# Mutating a minibinder against a Clostridium winged helix protein

The target was a winged helix DNA-binding protein from Clostridium, possibly a single domain of it.

Target sequence: MKNYLDNMNLVDLISEMHKILRNKVNNVWDKNNIEKINQTESHILGILGREKRTVAELSRDINISRQAAHKCVQNLIERGYLTVEGREGNNKEKLVRLTVKGEKCNDDMLFIKQEIEAEIIEEIGESSVEIIKLLLKKKWID

Starting 70-residue minibinder: MSEEIEKLRKQIRRIERMLRFIQQLIRRVEDSGDDSDEARHRAERYRDYYRMYRSKYRQVRRALREAEAR

A model of the two together, with the target as the first chain:
């Protein structure tokens, strides 16, 4: 059977593999969770797992409008994943941080991704996965 | 039968990788020196995950020993 990937250029191969892996993560998540987390929400939660950010900083980090970032953050606050720090301050922009629910969501996603990685290792070998990770961590384009 | 045994061995290897990964997460929290409530919550959550995978590991190991004895 002919593999539809055989003639794809690098850009399209990476796009296709990202789609396949994202769908796998979403399928595992949706099987175990009633609340869906879309890609933008997952990205915001991931960034906030590393450090607290303002809405303006988040919009720049993920390259969306400030209005879109604000709407997404407010939705996540209403659902209990995020909260704001310094509510009493005079600052124009408050820091957004994870709640315990947000931290748990990030950890659940991390373990799903790690299980998928373990599955990939069984198919293509640990050395291959390590090489792929090494190459992906390099700057390819300035 | 050989297919069943190979499937079980594959599961064991995958679970072993998860156990090592979780141990690294726990060690990172312990080594951080962070005594905050957030750090304690993270460590407790990781230990819960470890116990879950440890339990699954025992189940699959038992199934493998039974399959090999047949």
């Amino acid at each position: 059977m002919k593999n539809y990937l055989d003639n794809m250029n690098l850009v399209d191969l990476i796009s296709e593999m990202h789609k396949i892996l994202r769908n796998k993560v979403n399928n595992v998540w949706d099987k175990n969770n009633i609340e869906k987390i879309n890609q933008t929400e997952s990205h915001i939660l991931g960034i906030l797992g590393r450090e607290k950010r303002t809405v303006a900083e988040l919009s720049r980090d993920i390259n969306i409008s400030r209005q879109a970032a604000h709407k997404c953050v407010q939705n996540l606050i209403e659902r209990g994943y995020l909260t704001v720090e310094g509510r009493e301050g005079n600052n124009k922009e408050k820091l957004v941080r994870l709640t315990v629910k947000g931290e748990k969501c990030n950890d659940d996603m991390l373990f799903i991704k790690q299980e998928i990685e373990a599955e990939i290792i069984e198919e293509i070998g640990e050395s291959s996965v390590e090489i792929i990770k090494l190459l992906l961590k390099k700057k390819w384009i300035d | 039968m050989s297919e069943e045994i190979e499937k079980l061995r594959k599961q064991i290897r995958r679970i072993e990788r998860m156990l090592r990964f979780i141990q690294q997460l726990i060690r990172r929290v312990e080594d951080s020196g962070d005594d905050s409530d957030e750090a304690r919550h993270r460590a407790e959550r990781y230990r819960d995950y470890y116990r879950m995978y440890r339990s699954k590991y025992r189940q699959v190991r038992r199934a493998l020993r039974e399959a090999e004895a047949r």

The site was helical and acidic, with hydrophobic surface at target Leu110, Phe111, Ala118 and Ile121. Below, residues numbered 100 or higher belong to the target, and all others to the binder. All structures and binding outcomes were computed, not measured. Each variant was built on and compared with the template, the best design up to that point.

## 1. p.Arg45Met, p.Tyr49Phe, p.Tyr53Ser

On binder helix 2, Arg45 formed salt bridges with target Glu103 and Asp107, Tyr49 hydrogen-bonded to Asp108 and touched Phe111, and Tyr53 hydrogen-bonded to Glu115. These mutations shifted predicted binding very unfavorably. No reliable pose emerged, but removing so many partners for target carboxylates was a plausible cause.

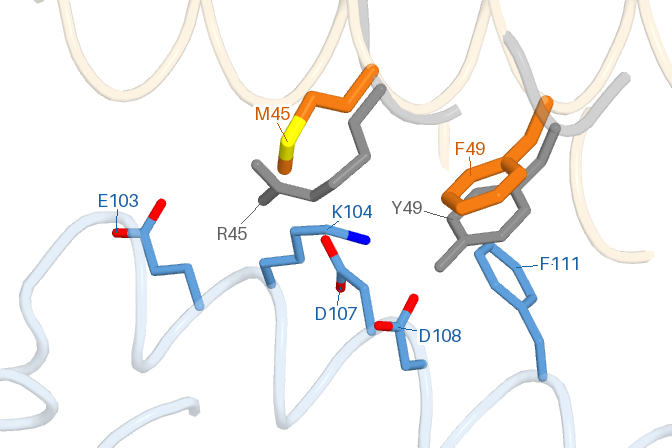
Close-up of p.Arg45Met and p.Tyr49Phe (old side chains gray, new orange) with target Glu103, Asp107, Asp108 and Phe111 (blue). The close-ups each come from a single predicted structure, whose polar contacts are dashed; the discussion ignores those that don't recur across predictions.

## 2. p.Tyr49Phe, p.Tyr53Ala

The tyrosines hydrogen-bonded to Asp108 and Glu115, respectively. The variant's modelled interaction lost much strength against the template. Phe49 still met Phe111 but had no hydroxyl for Asp108, and Ala53 made no lasting contact. With Arg45 intact, this suggested that one or both tyrosines mattered.

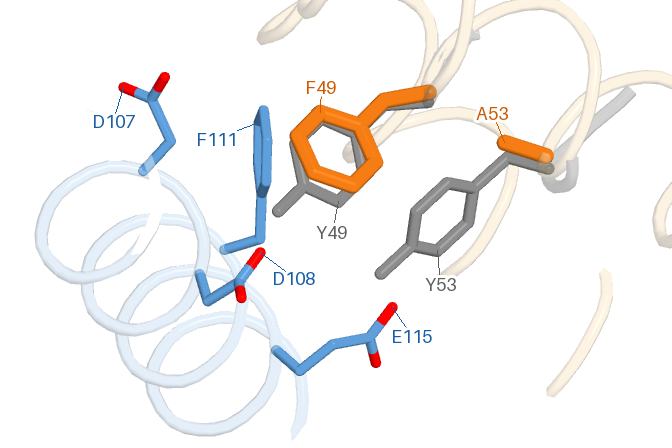
p.Tyr49Phe and p.Tyr53Ala with target Asp108, Phe111 and Glu115.

## 3. p.Arg17Lys, p.Arg45His, p.Tyr53Trp

Arg17, on helix 1, lay against Ala118 and Ile121 and paired with Glu126. Arg45 paired with Glu103 and Asp107, and Tyr53 bonded to Glu115. The mutations were predicted to make the design bind far worse. Its placement was uncertain, though histidine, short and mostly neutral, seemed a poor substitute for arginine among acids.

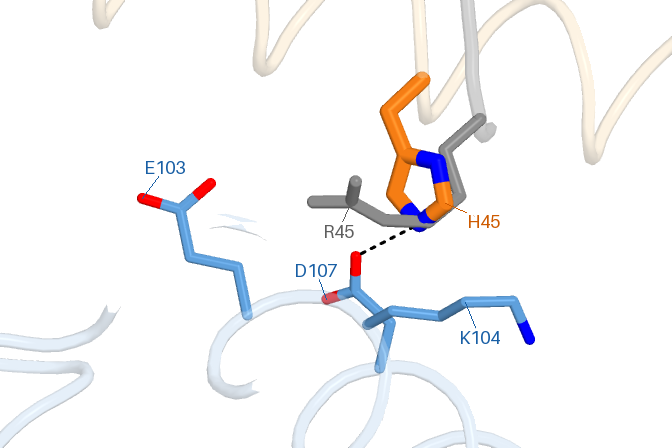
p.Arg45His with target Glu103, Lys104 and Asp107.

## 4. p.Arg14Ser, p.Tyr49Trp

Arg14, on helix 1, covered Ala118, Glu119 and Glu122, while Tyr49 met Asp108 and Phe111. This pair greatly weakened predicted affinity. Ser14 only grazed its neighbors, and Trp49 kept Phe111 but lost the Asp108 hydrogen bond. Either loss could have contributed.

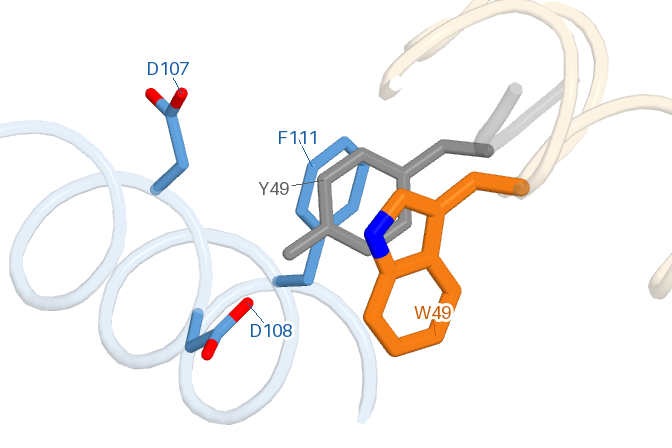
p.Tyr49Trp with target Asp107, Asp108 and Phe111.

## 5. p.Arg14Leu, p.Phe21Leu

Arg14 rested on Ala118, Glu119 and Glu122, and Phe21, further along helix 1, on Leu110, Phe111 and Gln114. The mutations shifted computed binding unfavorably. Leu14 preserved the arginine's contacts, whereas Leu21 reached only Gln114. Hydrophobic contact may have been given up with nothing in return.

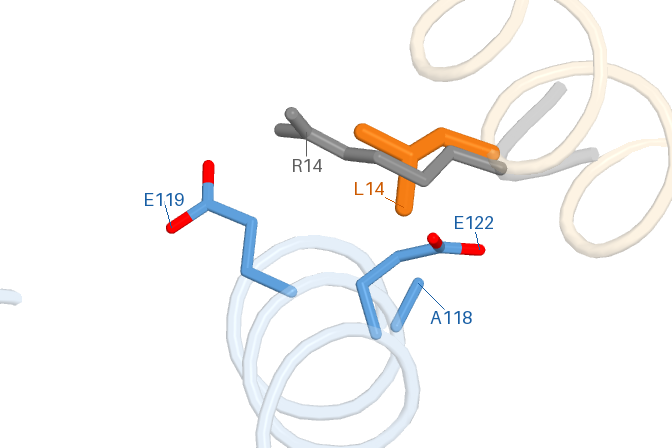
p.Arg14Leu with target Ala118, Glu119 and Glu122.

## 6. p.Arg13Phe, p.Leu25Phe, p.Glu38Asp

On helix 1, Arg13 paired with Glu122 and Leu25 touched Phe111. Glu38, on helix 2, had no stable contact. The modelled interaction lost strength. Phe13 reached Ala118, Ile121 and Glu122 but could form no salt bridge, Phe25 left the interface, and Asp38 sat near the likewise negative Glu103. Lost charge pairing and added repulsion probably outweighed the new packing.

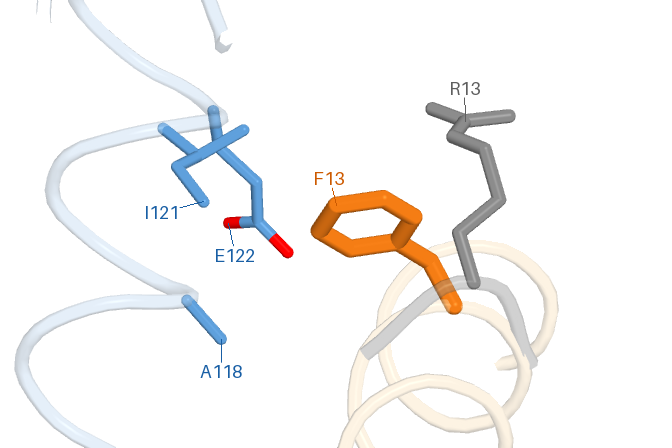
p.Arg13Phe with target Ala118, Ile121 and Glu122.

## 7. p.Arg17Glu, p.Arg42Met

Arg17 spanned Ala118 and Ile121 and paired with Glu126, while Arg42, on helix 2, only brushed Glu103. The variant was predicted to bind far worse. It had no dependable pose, but removing positive charges and adding a negative one likely disfavored this acidic surface.

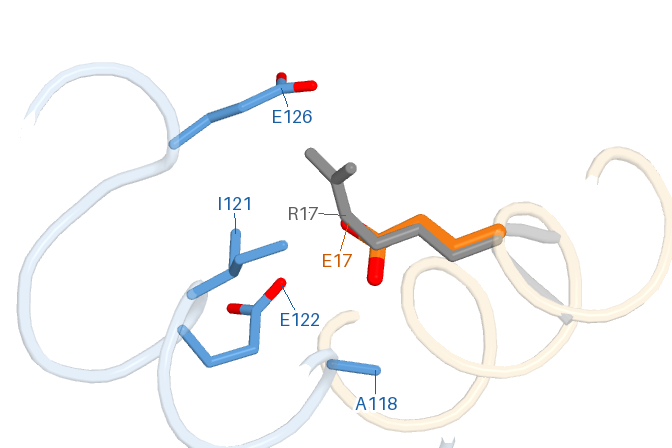
p.Arg17Glu, laid onto the template's pose, with target Ala118, Ile121, Glu122 and Glu126.

## 8. p.Arg14Gln, p.Arg45Lys, p.Tyr53Arg

Arg14 covered Ala118, Glu119 and Glu122, Arg45 bridged Glu103 and Asp107, and Tyr53 bonded to Glu115. Expected affinity fell sharply. Gln14 made only glancing contact, and Lys45 kept Asp107 but lost Glu103. Arg53 formed a salt bridge with Glu115, which apparently could not compensate.

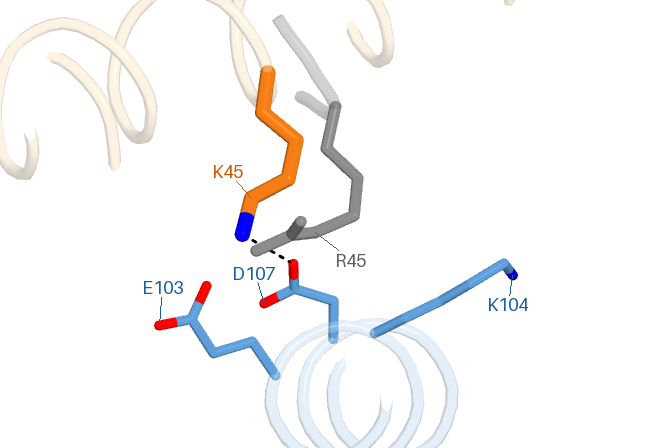
p.Arg45Lys with target Glu103, Lys104 and Asp107.

## 9. p.Arg17Met, p.Arg45Lys

Arg17 paired with Glu126, and Arg45 with Glu103 and Asp107. These mutations shifted predicted binding very unfavorably. Met17 stayed against Ala118 and Ile121 but lacked the salt bridge. Lys45 held only Asp107, which binder Tyr46 no longer touched. Lysine's compact amino group may have spanned neighboring acids less well than arginine's broad guanidinium.

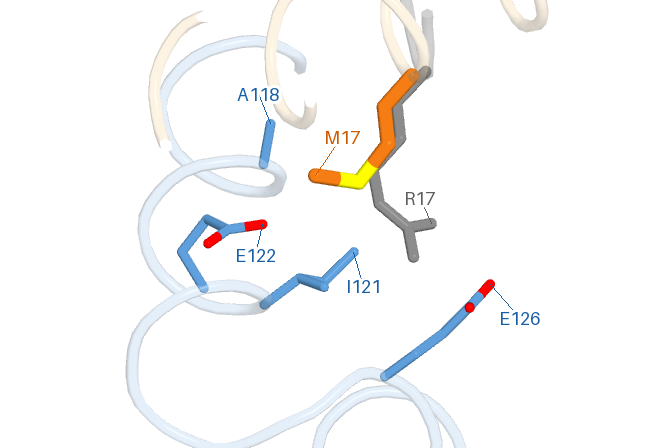
p.Arg17Met with target Ala118, Ile121, Glu122 and Glu126.

## 10. p.Phe21Tyr, p.Arg45Glu, p.Tyr49His

Phe21 contacted Leu110, Phe111 and Gln114, Arg45 paired with Glu103 and Asp107, and Tyr49 bonded to Asp108. The computed interaction lost considerable strength. No trustworthy pose resulted, although repulsion between Glu45 and the arginine's former partners was a reasonable suspect.

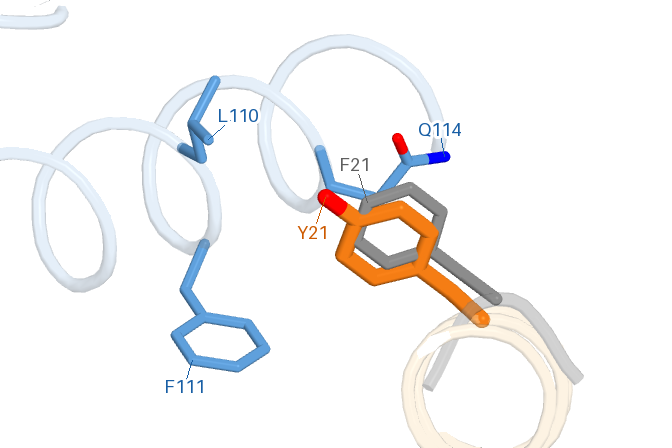
p.Phe21Tyr with target Leu110, Phe111 and Gln114.

## 11. p.Arg14Ile, p.Glu38Ser

Arg14 lay over Ala118, Glu119 and Glu122 without a salt bridge, and Glu38 made no lasting contact. The mutations were predicted to make the design bind better, and this variant became the template. Ile14 kept the same neighbors, and Ser38 just reached Glu103. Nonpolar packing at 14, removal of negative charge near Glu103, or both may have helped.

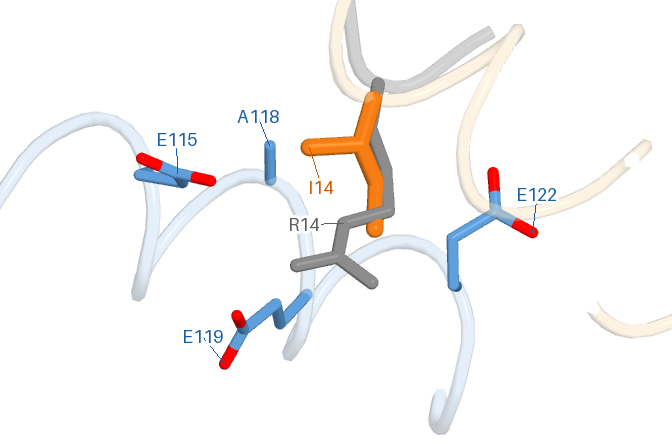
p.Arg14Ile with target Ala118, Glu119 and Glu122.

## 12. p.Ile14Gln, p.Arg45His, p.Tyr46Leu

Ile14 touched Ala118, Glu119 and Glu122. Arg45 bridged Glu103 and Asp107, and neighboring Tyr46 rested on Asp107 and Phe111. These mutations greatly weakened predicted affinity. Gln14 lost Glu119, and Leu46 kept only Phe111. His45 hydrogen-bonded to Asp108, probably a poor exchange for the arginine's salt bridges.

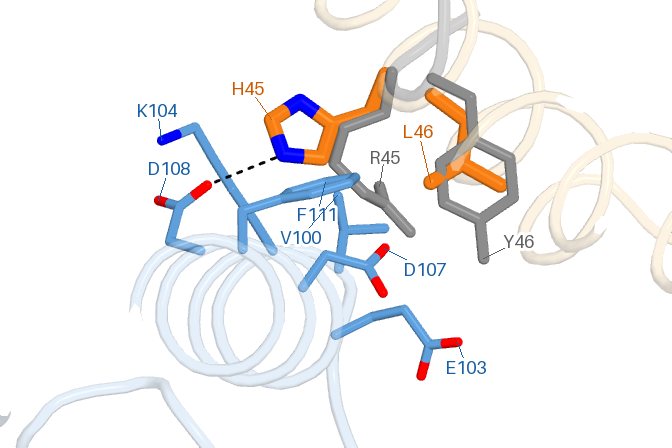
p.Arg45His and p.Tyr46Leu with target Glu103, Asp107, Asp108 and Phe111.

## 13. p.Arg17Lys, p.Arg45Lys, p.Tyr49Phe

Arg17 paired with Glu126, Arg45 nestled against Glu103, Lys104 and Asp107, and Tyr49 bonded to Asp108. Modelled binding shifted very unfavorably. Lys17 switched to Glu122, Lys45 kept the salt bridges but not the close packing, and Phe49 lost Asp108. Conserving charge and ring shape was apparently insufficient.

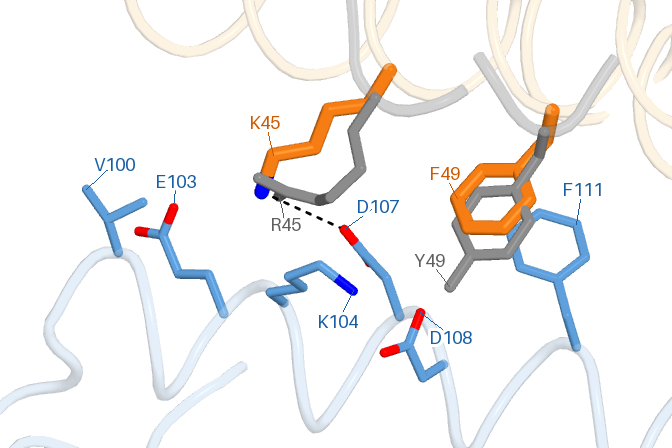
p.Arg45Lys and p.Tyr49Phe with target Glu103, Lys104, Asp107, Asp108 and Phe111.

## 14. p.Arg13Thr, p.Arg17Tyr

These arginines paired with Glu122 and Glu126, respectively. The predicted interaction lost strength against the template. Thr13 still touched Glu122, while Tyr17 covered Ala118 and Ile121 and hydrogen-bonded to Gln114 and Glu117. Those bonds may not have repaid the combined loss of charge pairing.

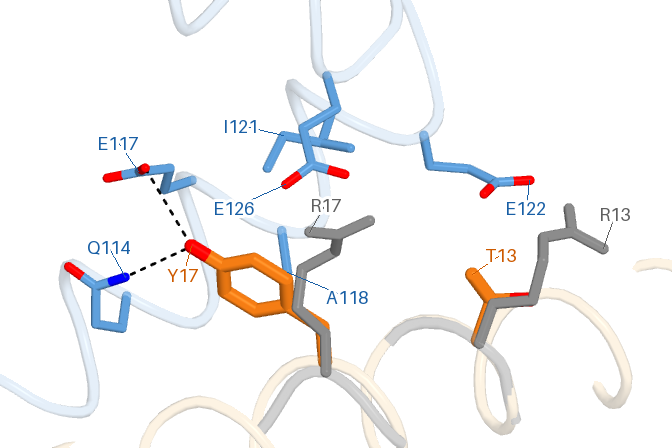
p.Arg13Thr and p.Arg17Tyr with target Gln114, Glu117, Glu122 and Glu126.

## 15. p.His41Arg

His41, on helix 2, had no stable target contact. The mutation was predicted to make the design bind better and was carried into the template. Arg41 lay against Val100 and formed a salt bridge with Glu103. The gain belonged to this mutation alone, probably because the longer, positive side chain reached a surface that histidine had missed.

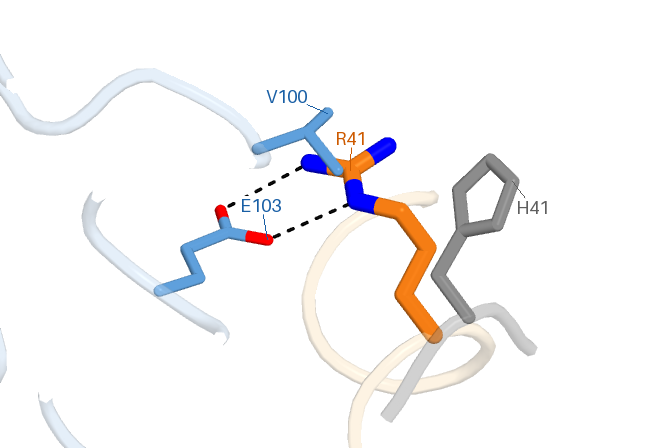
p.His41Arg with target Val100 and Glu103.

## 16. p.Tyr46Gly

Tyr46 rested on Asp107 and Phe111. The mutation left expected affinity about as it was, and the template was retained. Gly46 made no lasting contact and Leu25 lost Phe111, but Arg42 gained a salt bridge with Asp107. Either that compensated, or the ring had contributed little.

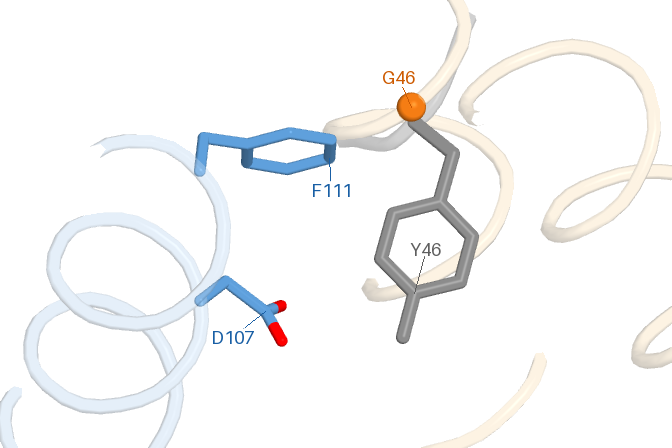
p.Tyr46Gly with target Asp107 and Phe111.

## 17. p.Arg17Ile, p.Phe21Lys, p.Ile22Ala

Arg17 met Ala118, Ile121 and Glu126, Phe21 met Leu110, Phe111 and Gln114, and Ile22 touched Phe111. Together the mutations shifted predicted binding favorably, giving a new template. Ile17 kept Ala118 and Ile121 without the salt bridge, and Ala22 still touched Phe111. Lys21 hydrogen-bonded to Gln114 and paired with Glu117, despite the nearby positive Lys133. Leu25 and Tyr46 now reached Leu110, so new polar contacts and repacking may together have offset the lost ring.

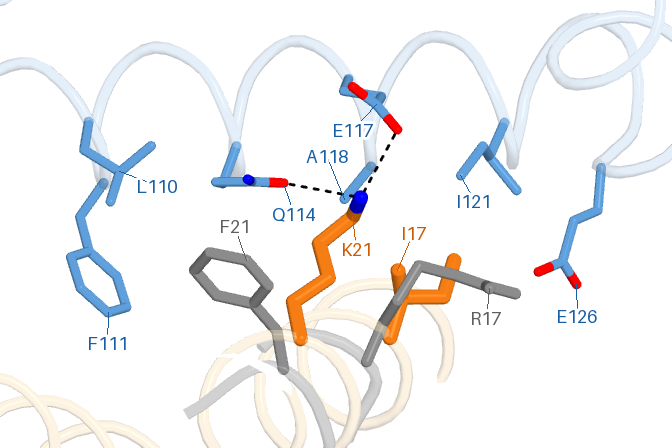
p.Phe21Lys and p.Arg17Ile with target Gln114, Glu117, Ala118 and Ile121.

## 18. p.Ile14Met, p.Arg41Phe

Ile14 now touched Glu119 and Glu122, while Arg41 engaged Val100 and Glu103. The computed interaction lost much strength. Met14 added Ala118, which Met18 lost, and Phe41 made no steady contact. Given the earlier gain from Arg41 alone, its removal was the likelier cause.

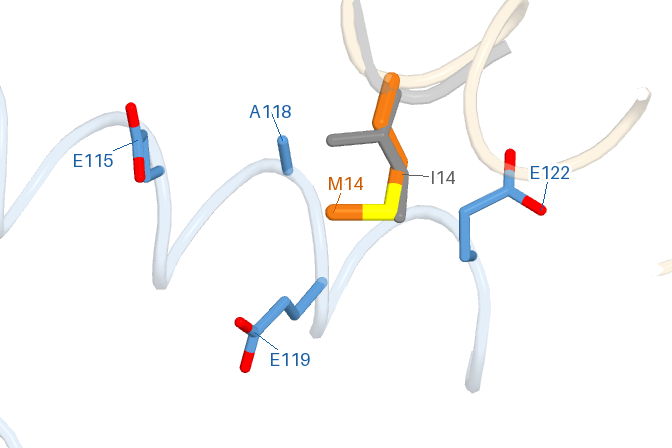
p.Ile14Met with target Ala118, Glu119 and Glu122.

## What the predictions favored

Variant 17 was the best overall, with a confidently modelled interface and far better predicted binding than the start. It carried p.Arg14Ile, p.Arg17Ile, p.Phe21Lys, p.Ile22Ala, p.Glu38Ser and p.His41Arg.

Final sequence: MSEEIEKLRKQIRIIEIMLRKAQQLIRRVEDSGDDSDSARRRAERYRDYYRMYRSKYRQVRRALREAEAR

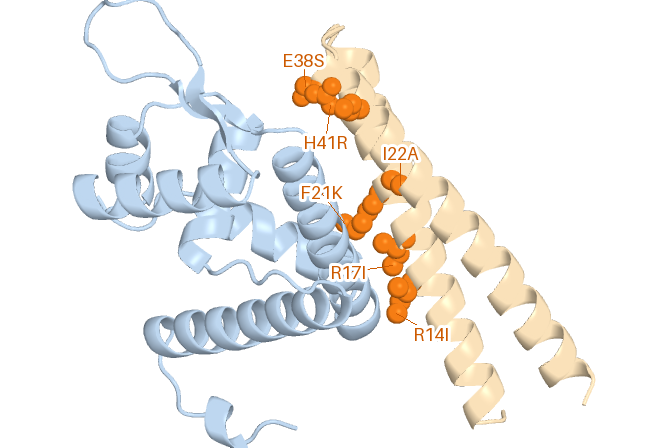
The final complex, target pale blue and binder pale orange, with side chains differing from the start as orange spheres.

On helix 2, the predictions favored arginine at 41 for target Val100 and Glu103, arginine at 45 for Asp107, and tyrosines at 49 and 53 for Asp108 and Glu115. Every variant replacing Arg45, Tyr49 or Tyr53 fared far worse, though none changed one alone. Ser38 ended up hydrogen-bonded to Glu103, while Tyr46 appeared dispensable when tested.

On helix 1, they favored positive charge from Lys10, Arg13 and Lys21, facing Glu123, Glu122 and Glu117, respectively. Nonpolar side chains supplied the packing: Ile14 against Glu119 and Glu122, Ile17 against Ala118 and Ile121, and Met18, Ala22 and Leu25 around Phe111.

The changes to avoid, as far as these mostly combined mutations showed, were negative charges facing the target's acids, serine or glutamine at 14, and loss of Arg13, Arg41, Arg45 or the hydrogen-bonding tyrosines, even to similar residues.